Substitutions in an antibody Fv modeled against a DUF2914 domain protein

The target is a DUF2914 domain-containing protein from Thermoanaerobaculum.

Target sequence (residues unprefixed): MAKKGLLAVACGVLLATGLWAAEPQATAVVGTGVENRQPQGVGEEFPSQVGALFCFSEVKNYEGTLLHVWFHGEKEVARIELPVKGERFRTWSKKRIPASWTGPWRVEVQTADGKVLAEAKFTVKD

Starting Fv (heavy chain H: and light chain L:, each numbered sequentially): VH: EVQLVESGGDLVKPGGSLKLSCAASGFTFSSYGMSWVRQTPDKRLEWVATIFPDGSSTYYPDSVKGRFTISRDNAKNTLYLQMSSLKSEDSAMYYCARGDDPDDDIFEYWGQGTLVTVSA VL: DIVMTQSPSSLTVTAGEKVTMSCTSSQSLLDSDTGVNYLTWYQQKPGQPPKVLIYWASNRESGVPDRFTGSGSGTDFTLTISSVQAEDLAVYYCQNSYSKVRTFGGGTKLELK

Predicted complex (target, then binder):
């Protein structure tokens, strides 16, 4: 009845979350730059003249290859592989943004096998 | 943290052959297209080869087509340039370069270069 | 092949002066689908490999001072340094990043009096 990665269920040998290997988790934010390994200019709307954007992830309980998959509307426009190590890891990818590619965007943060851990949505406007 | 280290430059005679290597680290090598760019003694820059991330396609200018072969070993994180039928005009510093976007060949990262001299 | 032509081949200026150099291409570098001019400017200091300065004709690469301005479209492009500093002494190259056959201009060498 106990689950791995779940904090304690009070019964038998295995309690819920305390002994369970934690599930992979990630965050995703989009900003205009990086300074001291921290995202700068974080937001959800950017001008079409921004030039480039950065997606930042903090990843927990996952080691191996992380993916940042960038979408303009429904079209995948970049797939960036990022090495991730240890219990807690911060990483980012950069995408140069053509000024004419306005409208909705998102970045999916995935494990190597395609499981989506997080998503950052944003809009590029004129 | 991105590092590109070229090796294999040497003095060779006209008509000779030489193989250059570029060791890559600090990024997922198999996700990026890679290129060789050379700088001749008069400081002109010339692109000489590009290979897609999976090695599926290669491109060359006419000046080296048929004489140079770009290749990669993604398991070893290594880019290669096999040069044959070398001419004096092939004398240059050869740089390994990576673009920032797989589909966009802005040469954002360059190695230190390896010197090739073709002389009798 | 797209021929890239830079002028002048060299410039000698006093620190603090405004500098303008040109790059022309034999064919348009403007992609109608993206609206992007695929023109890259590189700076090369002595003993170093080239470094991206301006991408897509007018976008400064991260860390490039705002005294560097790229402009132009189609076939005619300009790099401007609004107030030259000692560390700007370099050779500047433009590059066609539009076609599969990448071509560079001959460079403009910037020197200080």
């Amino acid at each position: 009845m106990a689950k791995k990665g779940l904090l304690a269920v009070a019964c038998g040998v295995l309690l819920a979350t305390g002994l369970w290997a934690a599930e992979p988790q990630a965050t995703a934010v989009v900003g205009t730059g990086v300074e001291n390994r921290q995202p700068q200019g974080v937001g959800e709307e950017f001008p079409s003249q921004v030039g480039a954007l950065f997606c930042f992830s903090e990843v927990k309980n996952y080691e191996g290859t992380l993916l940042h998959v960038w979408f303009h509307g429904e079209k995948e426009v970049a797939r960036i592989e990022l090495p991730v190590k240890g219990e807690r890891f911060r990483t980012w990818s950069k995408k140069r943004i053509p000024a004419s590619w306005t409208g909705p965007w998102r970045v999916e943060v995935q494990t190597a096998d395609g499981k989506v851990l997080a998503e950052a949505k944003f809009t590029v406007k004129d | 943290e991105v590092q590109l280290v070229e090796s294999g430059g040497d003095l060779v005679k006209p008509g000779g052959s030489l193989k250059l290597s570029c060791a890559a680290s600090g990024f997922t090598f198999s996700s990026y297209g890679m290129s060789w760019v050379r700088q001749t003694p008069d400081k002109r820059l010339e692109w000489v080869a590009t290979i897609f991330p999976d090695g599926s396609s290669t491109y060359y200018p006419d000046s080296v087509k048929g004489r140079f072969t770009i290749s990669r070993d993604n398991a070893k994180n290594t880019l290669y340039l096999q040069m044959s039928s070398l001419k004096s005009e092939d004398s240059a510093m050869y740089y390994c370069a990576r673009g920032d976007d797989p589909d966009d060949d802005i040469f954002e990262y360059w190695g230190q270069g390896t010197l090739v001299t073709v002389s009798a | 092949d797209i021929v890239m032509t830079q002028s002048p081949s060299s410039l000698t200026v006093t620190a603090g002066e405004k500098v303008t150099m040109s790059c022309t291409s034999s064919q348009s570098l403007l992609d109608s689908d993206t609206g992007v001019n695929y023109l890259t400017w590189y700076q090369q200091k002595p003993g170093q490999p080239p470094k991206v300065l301006i991408y897509w004709a007018s976008n400064r690469e991260s860390g490039v001072p705002d005294r560097f301005t790229g402009s132009g479209s189609g076939t005619d492009f300009t790099l401007t340094i609004s107030s030259v500093q000692a560390e700007d002494l370099a050779v500047y190259y433009c590059q066609n990043s539009y076609s599969k056959v990448r071509t560079f201009g001959g460079g403009t060498k910037l020197e200080l009096k």

All structures and effects on binding are computed, and none has been tested experimentally.

1. L:Trp56Leu appears, in the model, to impair binding severely. The CDR-L2 tryptophan packs against target Arg96, Ile97 and Pro98, where a strand runs into a loop. The variant yields no reliable pose, suggesting that leucine cannot replace the broad indole surface. The starting design remains the incumbent.

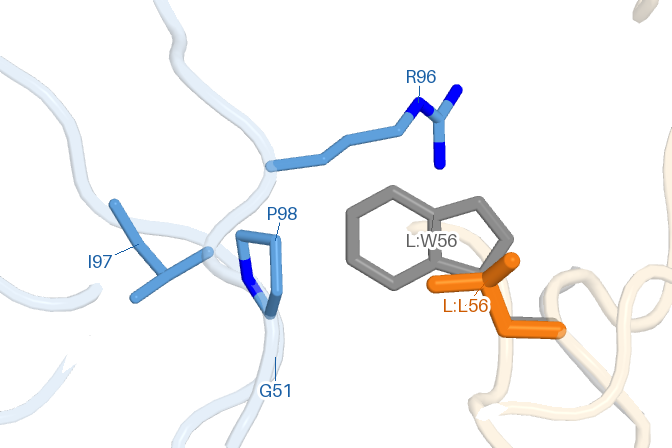
L:Trp56Leu is laid onto the earlier pose near Gly51, Arg96, Ile97 and Pro98, with the old side chain gray, the new one orange and target residues blue. Each close-up shows one of several predicted models, with close polar atoms joined by dashes; the discussion ignores those that don't recur across predictions.

2. With H:Thr28Ile, the Fv is predicted to bind more readily. In CDR-H1, threonine touches Glu81 and hydrogen-bonds to its backbone. Isoleucine gives up that bond but packs along Glu81, Leu82 and Pro83, a strand segment that probably suits a compact hydrophobic group. L:Tyr55 also gains a hydrogen bond to the Ala52 backbone. The variant becomes the incumbent.

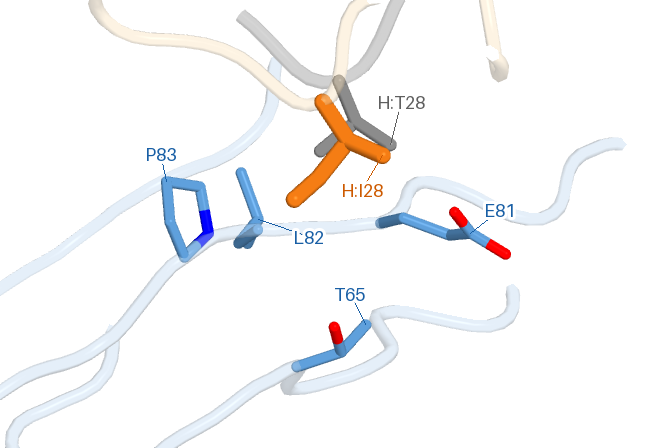
H:Thr28Ile is shown with target Thr65, Glu81, Leu82 and Pro83.

3. The H:Ser31His/H:Glu108Tyr mutant should bind far less avidly than the incumbent. H:Ser31 in CDR-H1 hydrogen-bonds to Glu81, and H:Glu108 in CDR-H3 forms a salt bridge with Arg96. No dependable pose emerges after substitution. Lost charge pairing or added bulk could be responsible, and both changes are discarded.

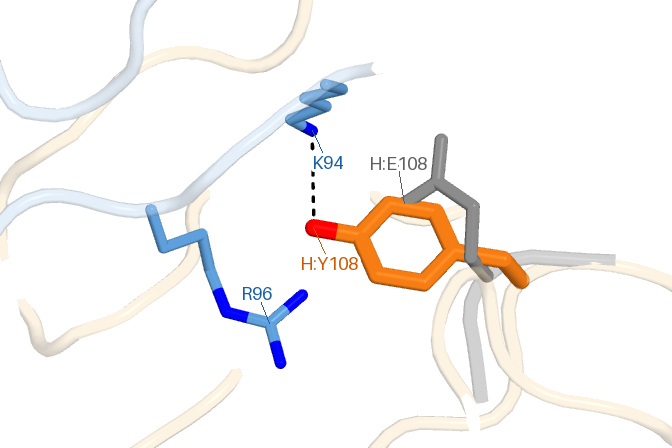
H:Glu108Tyr is shown with target Lys94 and Arg96.

4. H:Asp101Glu/L:Gly35Lys/L:Arg102Ile is set against the incumbent, and its predicted binding is superior. None of the original residues contacts the target steadily. In CDR-H3, the longer H:Glu101 packs and forms a salt bridge with Lys95, and hydrogen-bonds to the Arg96 backbone. L:Lys35 in CDR-L1 rests against Ser100, while L:Ile102 in CDR-L3 stays clear of the target. H:Pro102 now meets Ile80 as well. Added reach plausibly helps, although no substitution can be credited alone. All three are kept.

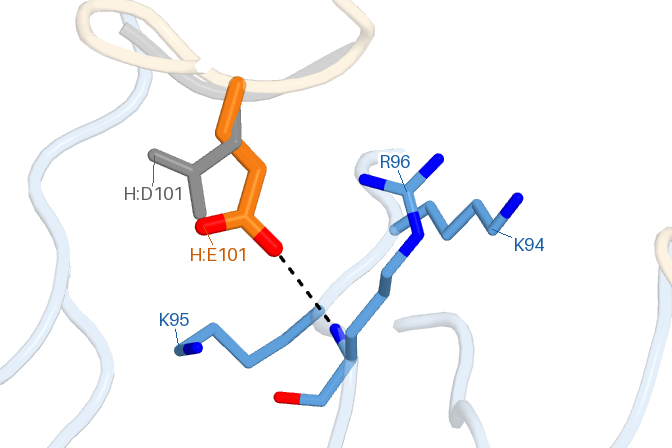
H:Asp101Glu is shown with target Lys94, Lys95 and Arg96.

5. On this prediction, H:Asp100Asn/L:Leu30Phe would make binding stronger. The CDR-H3 aspartate forms salt bridges with Lys94 and Arg96. Asparagine loses both, but still packs on Lys94 and hydrogen-bonds to its backbone, while H:Glu108 picks up a salt bridge to Lys94. A neutral amide may suffice where other acids serve the basic side chains. L:30 in CDR-L1 has no stable contact before or after, though an indirect contribution is possible. Both substitutions enter the incumbent.

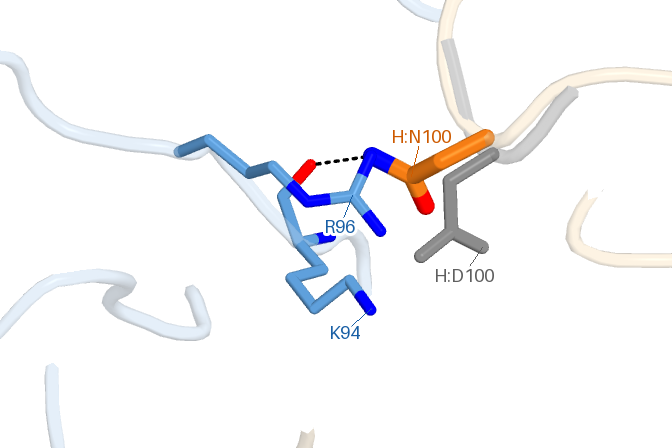
H:Asp100Asn is shown with target Lys94 and Arg96.

6. When L:Trp56Leu is made in this newer background, predicted affinity drops sharply. Leucine retains none of the tryptophan's steady packing on Arg96, Ile97 and Pro98. The gains made elsewhere evidently do not compensate, and the tryptophan stays.

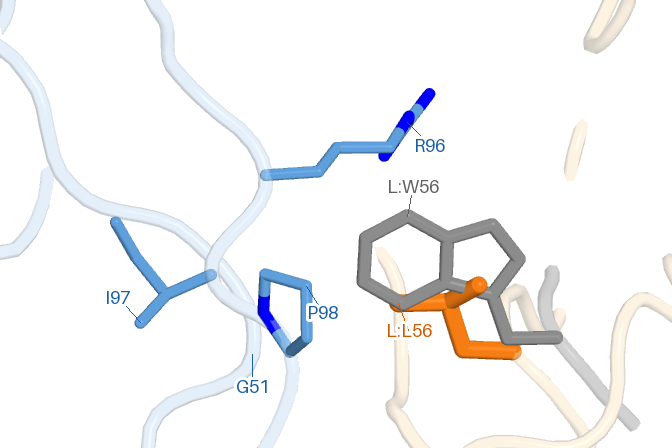
L:Trp56Leu is shown with target Gly51, Arg96, Ile97 and Pro98.

7. L:Tyr55Glu appears to weaken modeled binding greatly. This framework tyrosine packs on Gly51 and Arg96 and hydrogen-bonds to the Gly51 backbone. Glutamate still touches Arg96 and forms salt bridges with it and Lys94, but abandons Gly51. L:Glu61 also loses its bridge to Arg96, and H:Asn100 its bond to the Lys94 backbone. The added acid seems to compete with existing partners while sacrificing a useful ring. It is not retained.

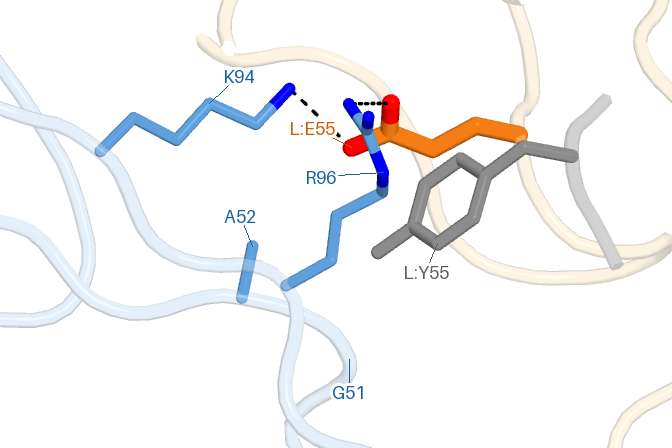
L:Tyr55Glu is shown with target Gly51, Ala52, Lys94 and Arg96.

8. Carrying H:Met34Leu/L:Asp33Glu, the Fv is expected to bind about as before. H:34 in CDR-H1 has no lasting contact with either side chain. In CDR-L1, L:Asp33 likewise has none, and the longer glutamate only grazes Ser100. These conservative changes probably lie too far out to matter, and the incumbent stands.

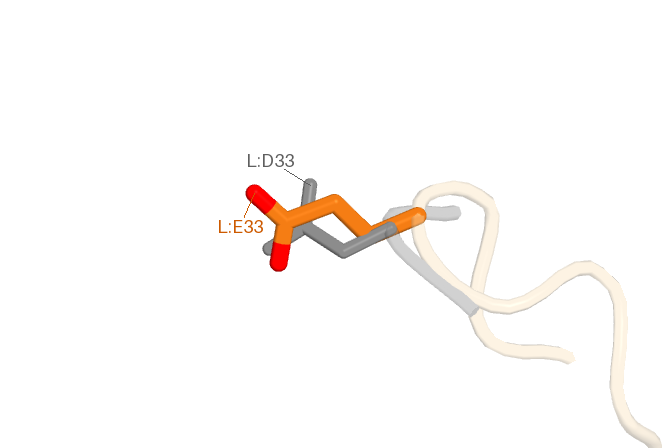
L:Asp33Glu is shown, with no target residue close enough to be drawn.

9. The H:Ile28Ser/L:Trp56Leu/L:Glu61Ile mutant should bind much less avidly than the incumbent. It replaces the isoleucine lying along Glu81 to Pro83, the tryptophan covering Arg96 to Pro98, and the CDR-L2 glutamate paired with Lys94 and Arg96. The model cannot place it with confidence. L:Trp56Leu alone causes a large predicted loss, so little can be inferred about the other two. None is kept.

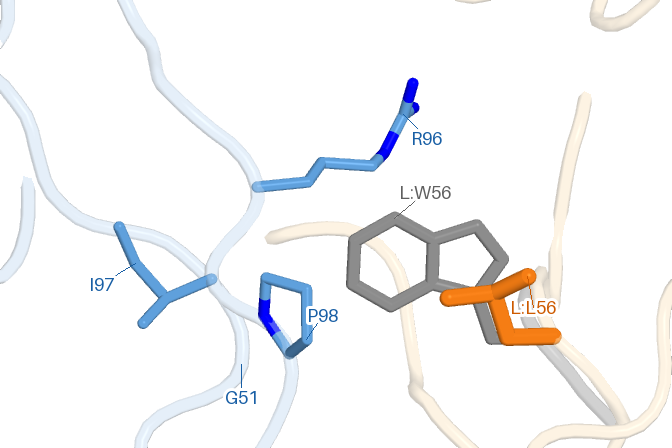
L:Trp56Leu is laid onto the earlier pose near target Gly51, Arg96, Ile97 and Pro98.

10. Compared with the incumbent, H:Ile106Ser is inferior in computed binding. The CDR-H3 isoleucine packs against Arg96, whereas serine hydrogen-bonds to it. H:Asn100 also loses both its packing and its backbone bond at Lys94. Nonpolar bulk here may both cover the arginine and steady the binder's loop, so isoleucine is retained.

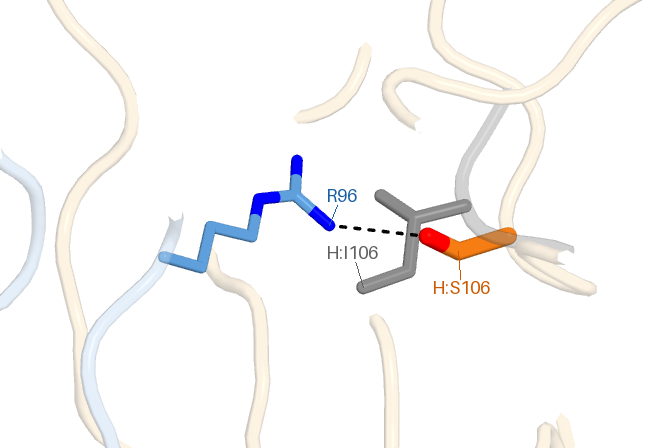
H:Ile106Ser is shown with target Arg96.

11. The model indicates that L:Trp56Ser would make binding far weaker. Like leucine, serine holds no steady contact with Arg96, Ile97 or Pro98. H:Pro102 also leaves Ile80, L:Thr34 shifts its backbone hydrogen bond from Ser100 to Trp101, and L:Lys35 trades packing on Ser100 for a backbone bond. H:Ser31 gains a hydrogen bond to Glu81. These polar contacts apparently cannot replace the large aromatic face, and the incumbent is unchanged.

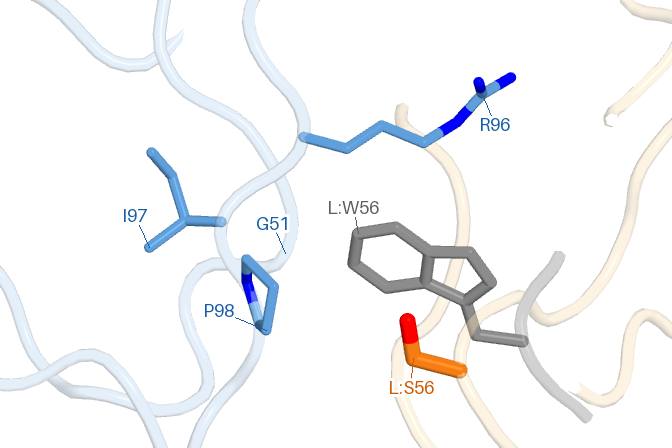
L:Trp56Ser is shown with target Gly51, Arg96, Ile97 and Pro98.

12. With H:Gly33Ala/L:Asp33Glu/L:Tyr98Leu, predicted affinity is essentially preserved. H:33 in CDR-H1 and L:98 in CDR-L3 make no consistent target contact before or after. L:Glu33 merely brushes Ser100 and Trp101, where aspartate had no steady hold. The changes seem peripheral and are not carried forward.

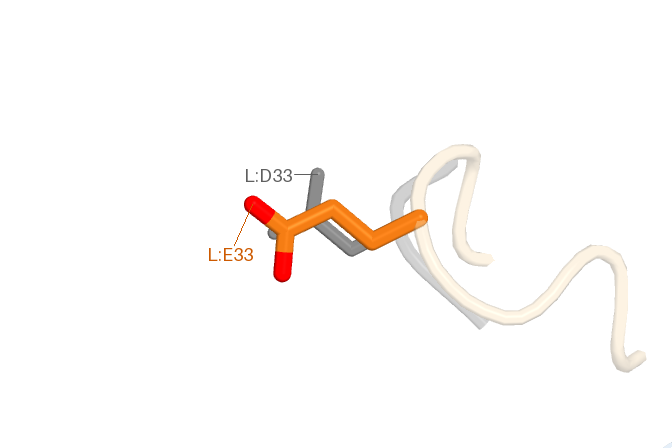
L:Asp33Glu is shown, with no target residue near enough to appear.

13. H:Ser31Ala/H:Asn100Gln/H:Ile106Val appears to impair binding in the model. Alanine packs on Glu81 as serine does, and valine keeps isoleucine's contact with Arg96. Glutamine packs on Lys94 and Arg96 but lacks asparagine's bond to the Lys94 backbone. H:Glu108 also loses its bridge to Lys94, and L:Tyr55 its packing on Gly51. Side-chain length in CDR-H3 may be finely constrained, though the individual effects are unresolved. The variant is dropped.

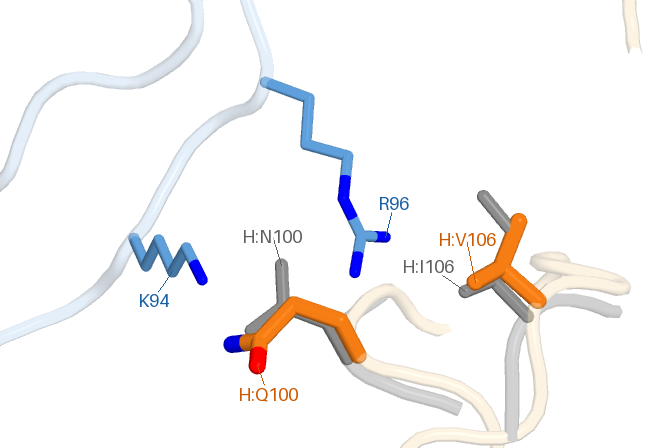
H:Asn100Gln and H:Ile106Val are shown with target Lys94 and Arg96.

14. With H:Gly26Leu/L:Thr34Ser/L:Glu61Met, the Fv is predicted to bind much less readily. H:26 in CDR-H1 only skims Pro83 as either residue. L:Thr34 in CDR-L1 makes a backbone hydrogen bond with Ser100, whereas serine merely grazes Pro98 and Ser100. L:Met61 scarcely reaches Lys94 and cannot form glutamate's salt bridges with Lys94 and Arg96. The lost charge is a plausible cause but is not isolated. The incumbent stands.

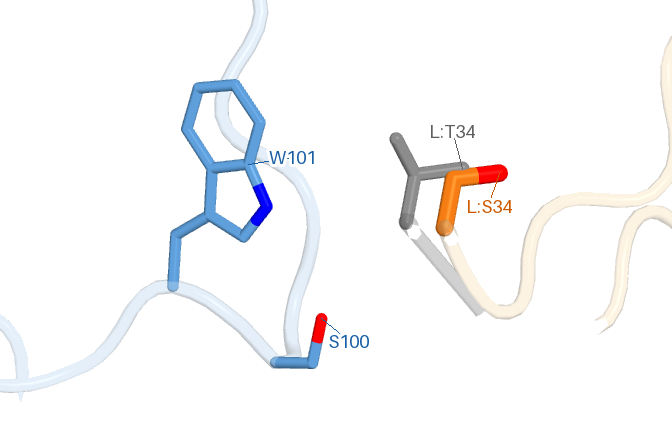
L:Thr34Ser is shown with target Ser100 and Trp101.

15. The H:Ile28Tyr mutant should bind far less avidly than the incumbent. Tyrosine keeps the packing on Glu81, Leu82 and Pro83, and also packs on and hydrogen-bonds to Thr65. H:Ser31 exchanges packing on Glu81 for a hydrogen bond. These contacts do not explain the loss, although the ring may be awkward to accommodate. Isoleucine stays.

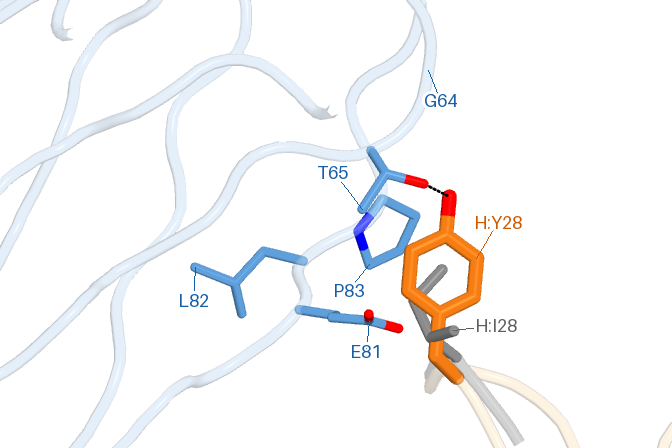
H:Ile28Tyr is shown with target Thr65, Glu81, Leu82 and Pro83.

The best design overall is variant 5, which carries H:Thr28Ile/H:Asp100Asn/H:Asp101Glu/L:Leu30Phe/L:Gly35Lys/L:Arg102Ile. Its interface is modeled with confidence, and it is predicted to bind far better than the starting Fv.

Final sequence: VH: EVQLVESGGDLVKPGGSLKLSCAASGFIFSSYGMSWVRQTPDKRLEWVATIFPDGSSTYYPDSVKGRFTISRDNAKNTLYLQMSSLKSEDSAMYYCARGNEPDDDIFEYWGQGTLVTVSA VL: DIVMTQSPSSLTVTAGEKVTMSCTSSQSLFDSDTKVNYLTWYQQKPGQPPKVLIYWASNRESGVPDRFTGSGSGTDFTLTISSVQAEDLAVYYCQNSYSKVITFGGGTKLELK

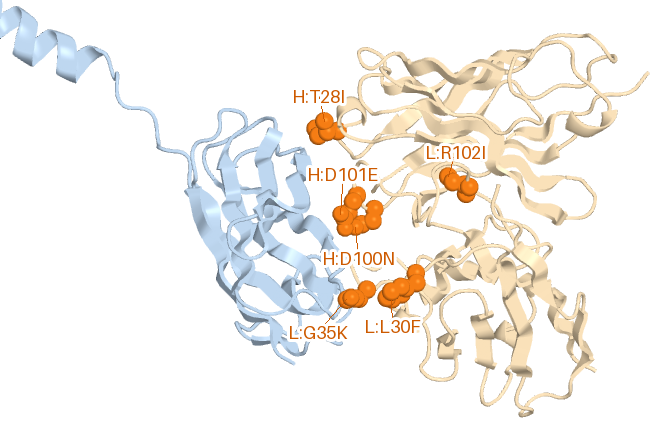
The final complex is shown with the target pale blue, the binder pale orange and side chains that differ from the start as orange spheres.

The predictions favor a binder that surrounds the target's basic Lys94 to Arg96 strand with both packing and charge. Single substitutions support a large aromatic at L:56 over Arg96, Ile97 and Pro98, tyrosine at L:55 against Gly51 and Arg96, and a hydrophobic residue at H:106 on Arg96. They also favor isoleucine over threonine or tyrosine at H:28, along Glu81 to Pro83.

Evidence for the polar positions comes from combined substitutions and modeled contacts, so it is less direct. It favors glutamates at H:108 and L:61 for Lys94 and Arg96, glutamate at H:101 for Lys95, and asparagine at H:100 for the Lys94 backbone. H:Asp104 also pairs with Arg96 in the final model, while L:Thr34, L:Lys35 and L:Val36 line the loop at Pro98 and Ser100.

The predictions disfavor shrinking L:Trp56, placing a bulky ring at H:28, removing the established glutamates, and trading the packing at L:55 or H:106 for an extra salt bridge or hydrogen bond.